The target is a GNAT family N-acetyltransferase from Ruoffia.

Target sequence: MLINLVDKDPDVIKAVADLWLTVNLEVHDFVDPAYWTSHYDDVLSAFHEANMVLYQEDNRLLGFVGMTGDYIAGIFIEKESRHRGIGSQLLTYLKSQHKSLTLSVYSRNSQAIQFYKRHGFQFIEECLDEETQEREWLMTWTTT

Starting nanobody, numbered sequentially along the chain: EVQLVESGGGLVQAGGSLRLSCVASGITSSNSFMAWYRQPPGNERDWVATIGRRYTNYADSVKGRFTVSRDNAKNTLYLQMNSLEPEDTATYYCWDFKRFIWGQGTLVTVSS

Structure prediction before any mutation:
């Protein structure tokens, strides 16, 4: 069930931040784990101000997407809930609400890149992420 | 340690202009996404503009009046605000997506 997070309940924000950390530690294991853990408190604070769409079942958080404007800060899906189309549902919902969407994705995350390509995102440019020393792709989708 | 420092706020009459600056210590990257947000008195923080490499976007309420830009040599993010209206009154913050940090804010007051 998709939920726009309007009421910034601290327990919900904490669950979102915990999922953000868990997914990044697993999926972006080519980045020093200390990078993710050292940012947890700042991310928790930032999510208090972020626009988020949650995917929940039986009051359990299975995934979410964080937004600032039409920039996707990330799509995060619980490991056991992947391959159930949750990411596609979140992204389809965002496309219904926005004329364009933009994101950055690490070039080494080939599964995410293929997912965004299947959803009509196009490569714009590659840049170096100086904090992690990993290359990133800027990708964009625009409604027709 | 990384810090963002906003400046350029102040009191201005409706129809006037201001240019806000956000200086980033220790950050030198044209690749970073940065944003301007604003918090009107008694309200939540609202998104204003986002800038990345070859990317800019604006909230509908400021399109055509505000321009975001940056000078990578000076590690500085700018917000040029023209045709200011009383509803633009807010504390303006810059945000760094990669470092997950906010600046301290700079107050803009637009009088009618």
């Amino acid at each position: 069930m998709l939920i726009n997070l309007v009421d910034k309940d601290p327990d919900v924000i904490k669950a979102v931040a915990d999922l953000w950390l868990t997914v990044n530690l697993e999926v972006h294991d080519f980045v020093d784990p200390a990078y993710w853990t050292s940012h947890y408190d700042d991310v928790l604070s930032a999510f208090h101000e972020a626009n988020m769409v949650l995917y929940q079942e039986d009051n359990r958080l299975l995934g979410f997407v964080g937004m600032t404007g039409d920039y996707i800060a990330g799509i995060f899906i619980e490991k056991e809930s992947r391959h159930r189309g949750i990411g596609s549902q979140l992204l389809t919902y965002l496309k219904s609400q926005h004329k364009s969407l933009t994101l950055s994705v690490y070039s080494r995350n080939s599964q995410a890149i293929q997912f965004y390509k299947r959803h009509g995102f196009q490569f714009i440019e590659e840049c170096l992420d100086e904090e992690t020393q990993e290359r990133e792709w800027l990708m964009t989708w625009t409604t027709t | 340690e990384v810090q963002l420092v906003e400046s350029g706020g102040g009191l201005v009459q409706a129809g006037g202009s201001l240019r806000l600056s956000c200086v980033a210590s220790g950050i030198t990257s044209s690749n970073s996404f940065m944003a301007w947000y604003r918090q009107p008195p008694g309200n939540e923080r609202d998104w204003v503009a986002t800038i990345g490499r070859r990317y800019t976007n604006y909230a509908d309420s400021v399109k055509g009046r505000f321009t975001v830009s940056r000078d990578n040599a000076k590690n500085t993010l700018y917000l040029q605000m023209n045709s200011l209206e009383p509803e633009d009154t807010a504390t303006y913050y810059c945000w760094d997506f990669k470092r997950f940090i906010w600046g301290q804010g700079t107050l803009v007051t637009v009088s009618s």

Every structure and outcome described here was computed, and none was measured.

The first candidate, Y55→W in CDR2, underperformed the starting design in silico. Y55 had hydrogen-bonded to D70 in a target loop and packed against target T102. Tryptophan is larger and lacks the hydroxyl, which may have mattered in these surroundings, but the variant could not be placed reliably and was dropped.

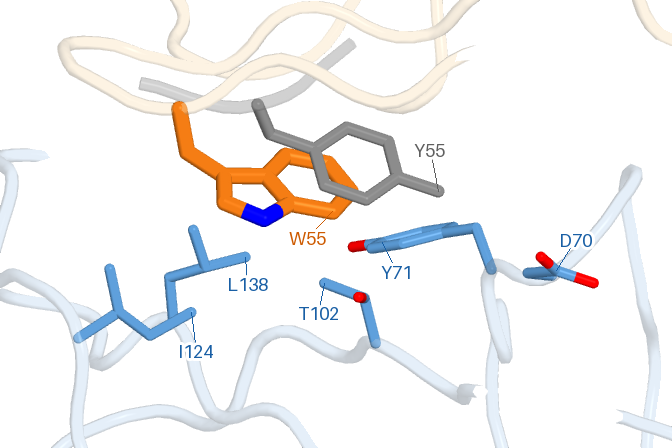
Y55→W near target D70 and T102, with the old side chain gray, the new one orange and target residues blue. Dashes in these pictures mark polar contacts in a single prediction; the text follows the consensus of the predictions, so the two can differ.

K98→R, in CDR3, was predicted to impair binding. The lysine had formed salt bridges with target D129 and E136, while its backbone hydrogen-bonded to target Y35. Arginine keeps the charge, yet no dependable binding geometry emerged, suggesting that its broad guanidinium group suited this site less than a compact amine.

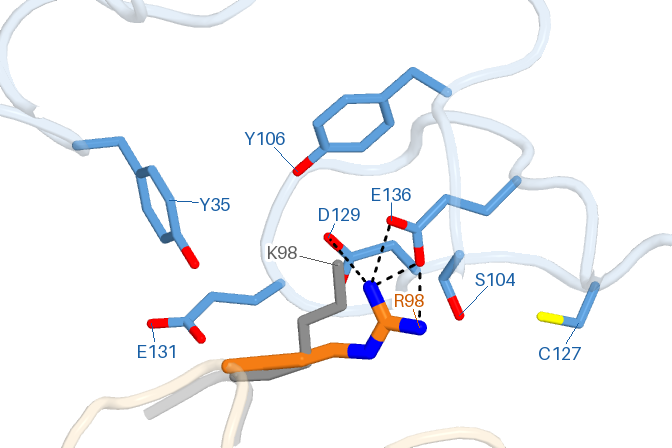
K98→R beside target Y35, D129 and E136.

With K98→T/R99→N, the modelled interface deteriorated. Binder R99 had paired with target E131, so both mutations replaced a positive charge facing acidic residues with a short, neutral side chain. Lost salt bridges were a plausible cause, though the complex was too uncertain to show this.

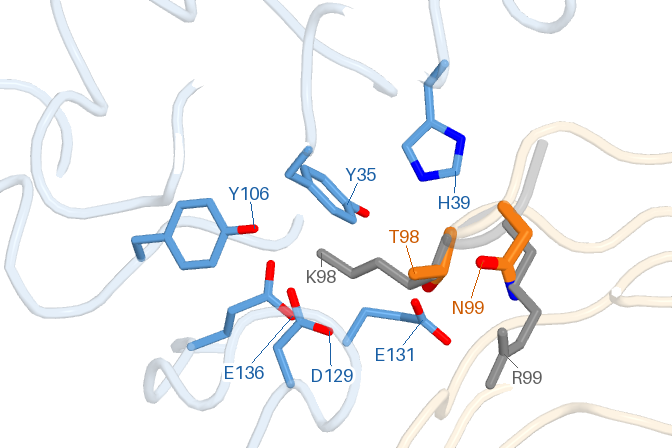
K98→T/R99→N laid onto the earlier design's pose, near target D129, E131 and E136.

R99→S on its own also underperformed in silico, with no settled position on the target. Serine has neither the length nor the charge to reproduce arginine's packing and salt bridge with target E131, so this position probably needed at least one of those properties.

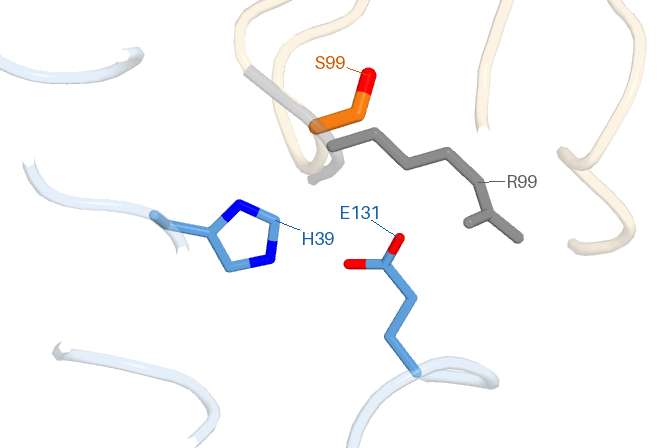
R99→S near target H39 and E131.

The CDR2 pair R54→V/N57→V was predicted to weaken binding. R54 had formed a salt bridge with target E125, and N57 a hydrogen bond with target D70. Valine's side chain can make neither, but the variant's placement was unreliable and the two effects could not be separated.

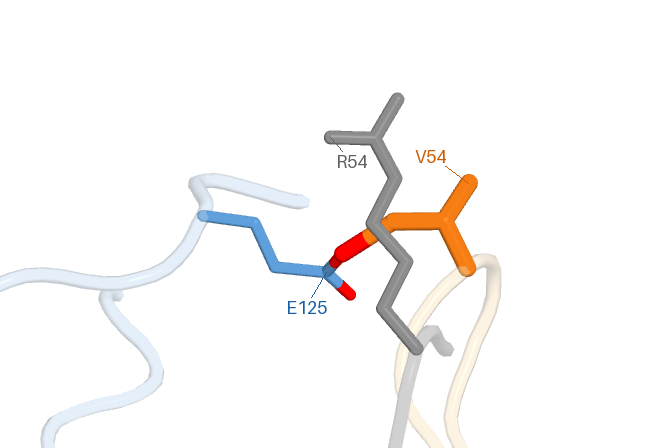
R54→V near target E125.

N31→Y/N57→H made the modelled interface worse. In CDR1, N31 had rested against target C127 and hydrogen-bonded to the backbone of target L128. Rings may have been too bulky to stand in for the two asparagines, although no trustworthy complex was available to check this.

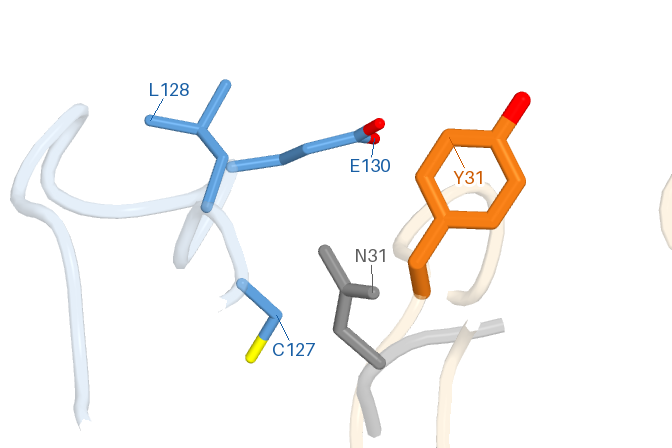
N31→Y beside target C127, L128 and E130.

R53→V/K98→Y underperformed in silico, leaving the starting sequence as the best design so far. The mutations removed the charges that paired R53 with target E125 and K98 with target D129 and E136. The binder's position again became uncertain, and neither mutation could be singled out.

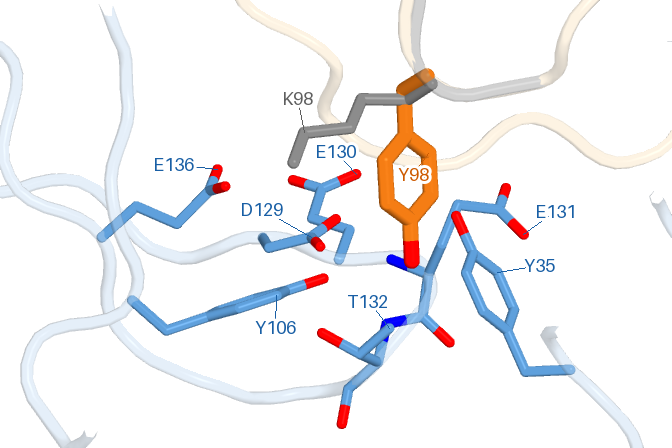
K98→Y laid onto the earlier design's pose, near target Y35, D129 and E136.

S29→R, in CDR1, left predicted binding about the same and was not kept. Like serine, arginine lay against target E130, and it formed no salt bridge despite the opposite charges. Elsewhere, binder F100 gained packing on target W20, while binder E44 came close to the like-charged target E49.

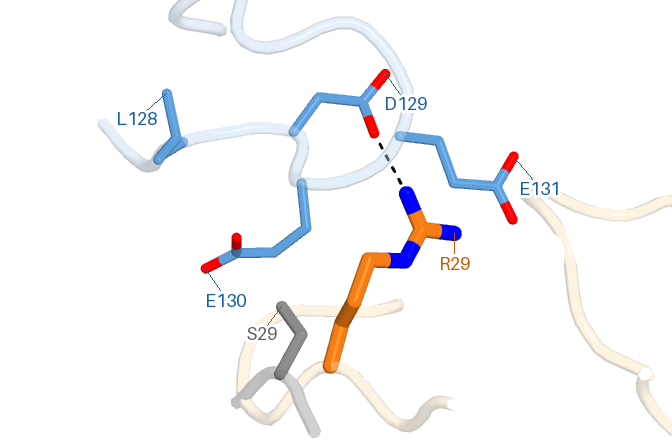
S29→R beside target E130 and E131.

With G52→V in CDR2, the modelled interface improved greatly, and this candidate became the best design so far. Glycine had made no consistent contact, whereas valine packed against Y71 and L138 on the target's strands. Binder T50 and N57 also gained hydrogen bonds to the backbone of target T68 and D70, respectively, although binder F33 lost some packing. The small hydrophobic side chain probably filled an empty space and helped seat the loop.

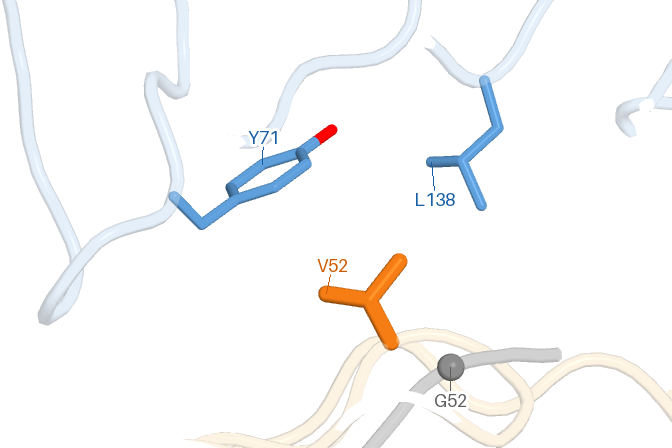
G52→V against target Y71 and L138.

R53→Y, made on the V52 design, performed about as well in silico and was set aside. Arginine had packed on target E125 and C127, forming a salt bridge with the former. Tyrosine kept the C127 contact and hydrogen-bonded to target E136 instead, apparently an even exchange.

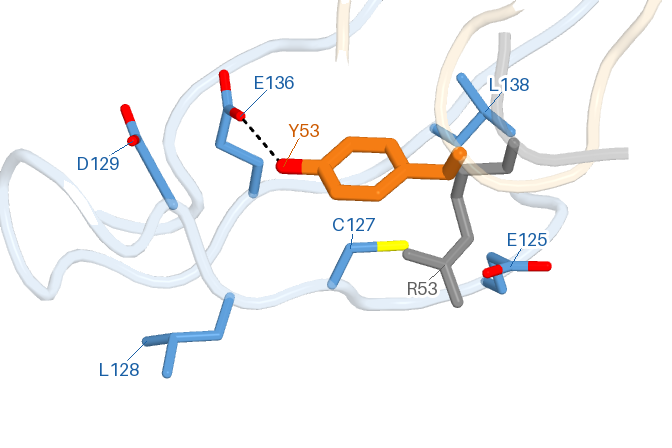
R53→Y among target E125, C127 and E136.

R53→Y/Y55→W was predicted to improve binding, and both mutations joined V52 in the best design so far. Y53 packed on target C127 and L128 and hydrogen-bonded to E136. Where Y55 had touched target I124 and L138, W55 spread across Y71, T102 and L138.

Since R53→Y alone had been neutral, the gain pointed to tryptophan, possibly in cooperation with Y53. The same tryptophan had underperformed in the starting design. By the V52 design, however, Y55 had already exchanged its D70 hydrogen bond for hydrophobic contacts, a role that a larger ring could plausibly fill better.

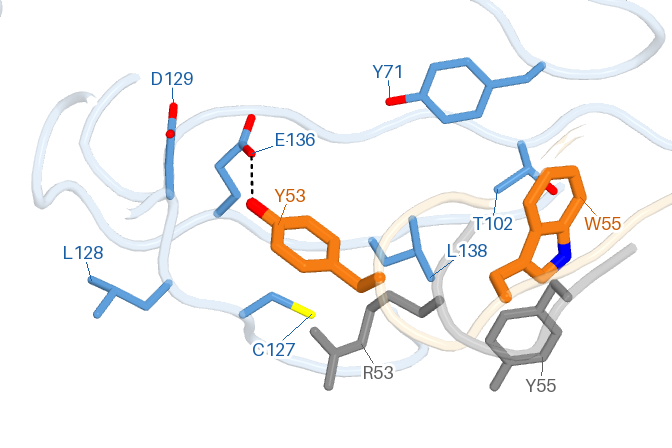
R53→Y/Y55→W near target Y71, T102, C127, L128, E136 and L138.

V52→M caused the modelled interface to deteriorate sharply, so valine stayed. Methionine retained the packing on target Y71 and reached T102 as well, but binder T50 lost its packing and backbone hydrogen bond with target T68. The longer side chain may have overfilled the space and displaced its neighbours.

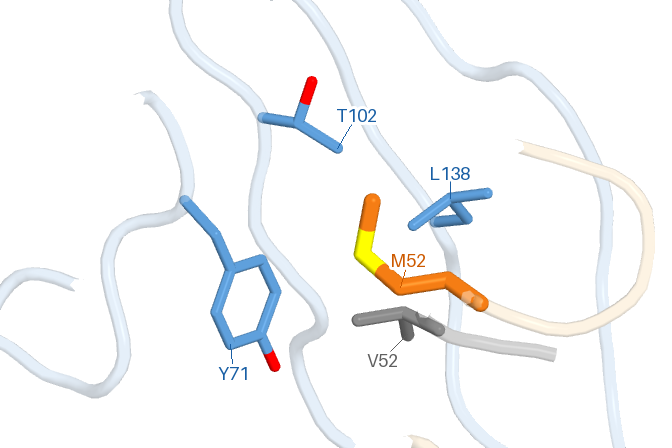
V52→M near target Y71, T102 and L138.

I101→R, in CDR3, made no appreciable difference to predicted binding and was not adopted. Isoleucine had only grazed D42 on a target helix, whereas arginine formed a salt bridge with it. Binder T50 meanwhile lost its contacts with target T68. That loss, or the cost of taking two charges partly out of water, may have cancelled the benefit.

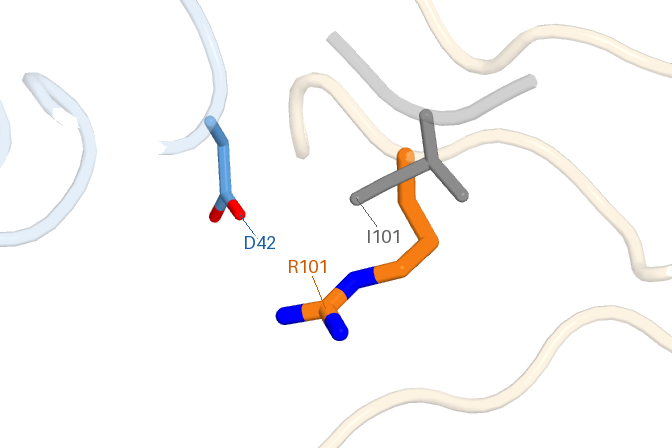
I101→R beside target D42.

F33→L/I101→R underperformed the best design so far in silico. R101 again paired with target D42, and L33 in CDR1 packed on target Y71, as phenylalanine had. Binder Y37 lost packing on target T68 but gained a hydrogen bond to it. Because I101→R alone had been neutral, leucine seemed unfavourable in this combination, although the contacts did not clearly show why.

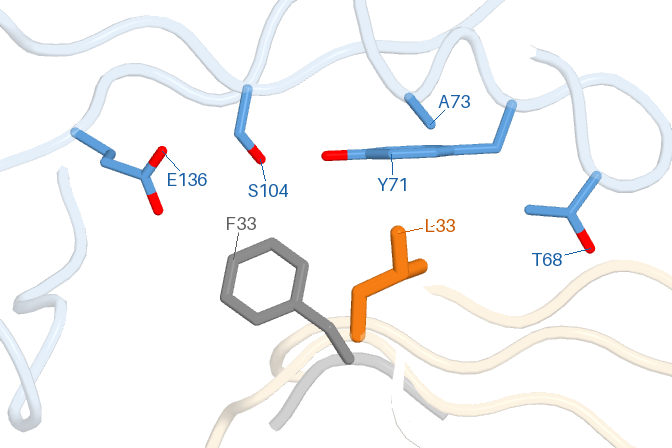
F33→L near target Y71, S104 and E136.

S29→V/Y53→R was predicted to impair binding and was discarded. Valine gave up serine's contact with target E130, and neighbouring binder S30 lost its hydrogen bonds to that residue. R53 recovered the salt bridge with target E125 at the expense of tyrosine's hydrogen bond to E136. Either the loosened CDR1 or a poorer match between R53 and W55 could have been responsible.

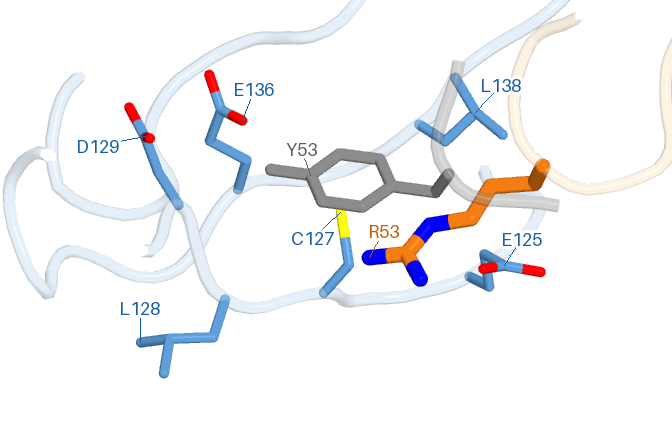
Y53→R near target E125, C127, E136 and L138.

F33→L/R99→K outperformed the best design so far in silico, and both mutations were kept. L33 only brushed target Y71, S104 and E136, where phenylalanine had packed on Y71. K99 preserved arginine's packing and salt bridge with target E131, and its backbone hydrogen-bonded to target H39. Binder N57 also regained packing and a backbone hydrogen bond with target D70. Leucine's earlier showing made lysine the likelier contributor, but neither mutation was tested alone.

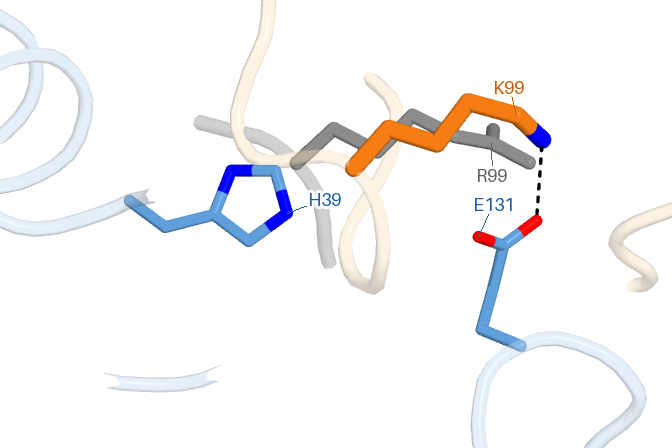
R99→K beside target H39 and E131.

This last candidate was the best overall. It carried F33→L/G52→V/R53→Y/Y55→W/R99→K, had a confidently modelled interface and far outperformed the starting design in silico.

Final sequence: EVQLVESGGGLVQAGGSLRLSCVASGITSSNSLMAWYRQPPGNERDWVATIVYRWTNYADSVKGRFTVSRDNAKNTLYLQMNSLEPEDTATYYCWDFKKFIWGQGTLVTVSS

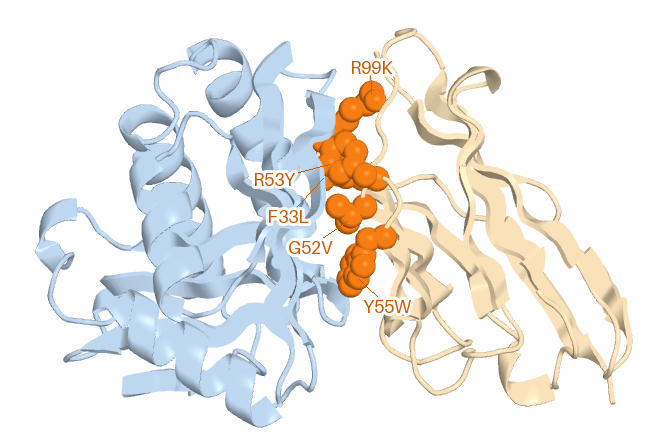
The final complex, with the target pale blue, the binder pale orange and side chains that differ from the start shown as orange spheres.

The predictions favoured close hydrophobic packing around target Y71. At binder position 52, compact valine did far better than either glycine or methionine. With V52 and Y53 present, position 55 preferred tryptophan, covering target Y71 and T102, while the polar binder N57 hydrogen-bonded to target D70. Position 53 accommodated a tyrosine that packed on target C127 and bonded to E136.

The target's acidic D129, E131 and E136 were best met by positive charges in CDR3: lysine specifically at 98, and lysine or arginine at 99. The final model also rested on residues that were never varied. Binder F97 packed on target T68, Y71 and A73, binder F100 on W20, Y35, H39 and V43, and binder W95 on A46. In the framework, Y37 and W47 met target T68, while R45 and W102 met target E49.

The predictions argued against a long side chain at binder position 52, arginine at 98, and short neutral residues at 99. Combinations that removed K98 or N57 also fared poorly, and adding arginine at 29 or 101 brought no predicted gain, even with an acidic target residue alongside.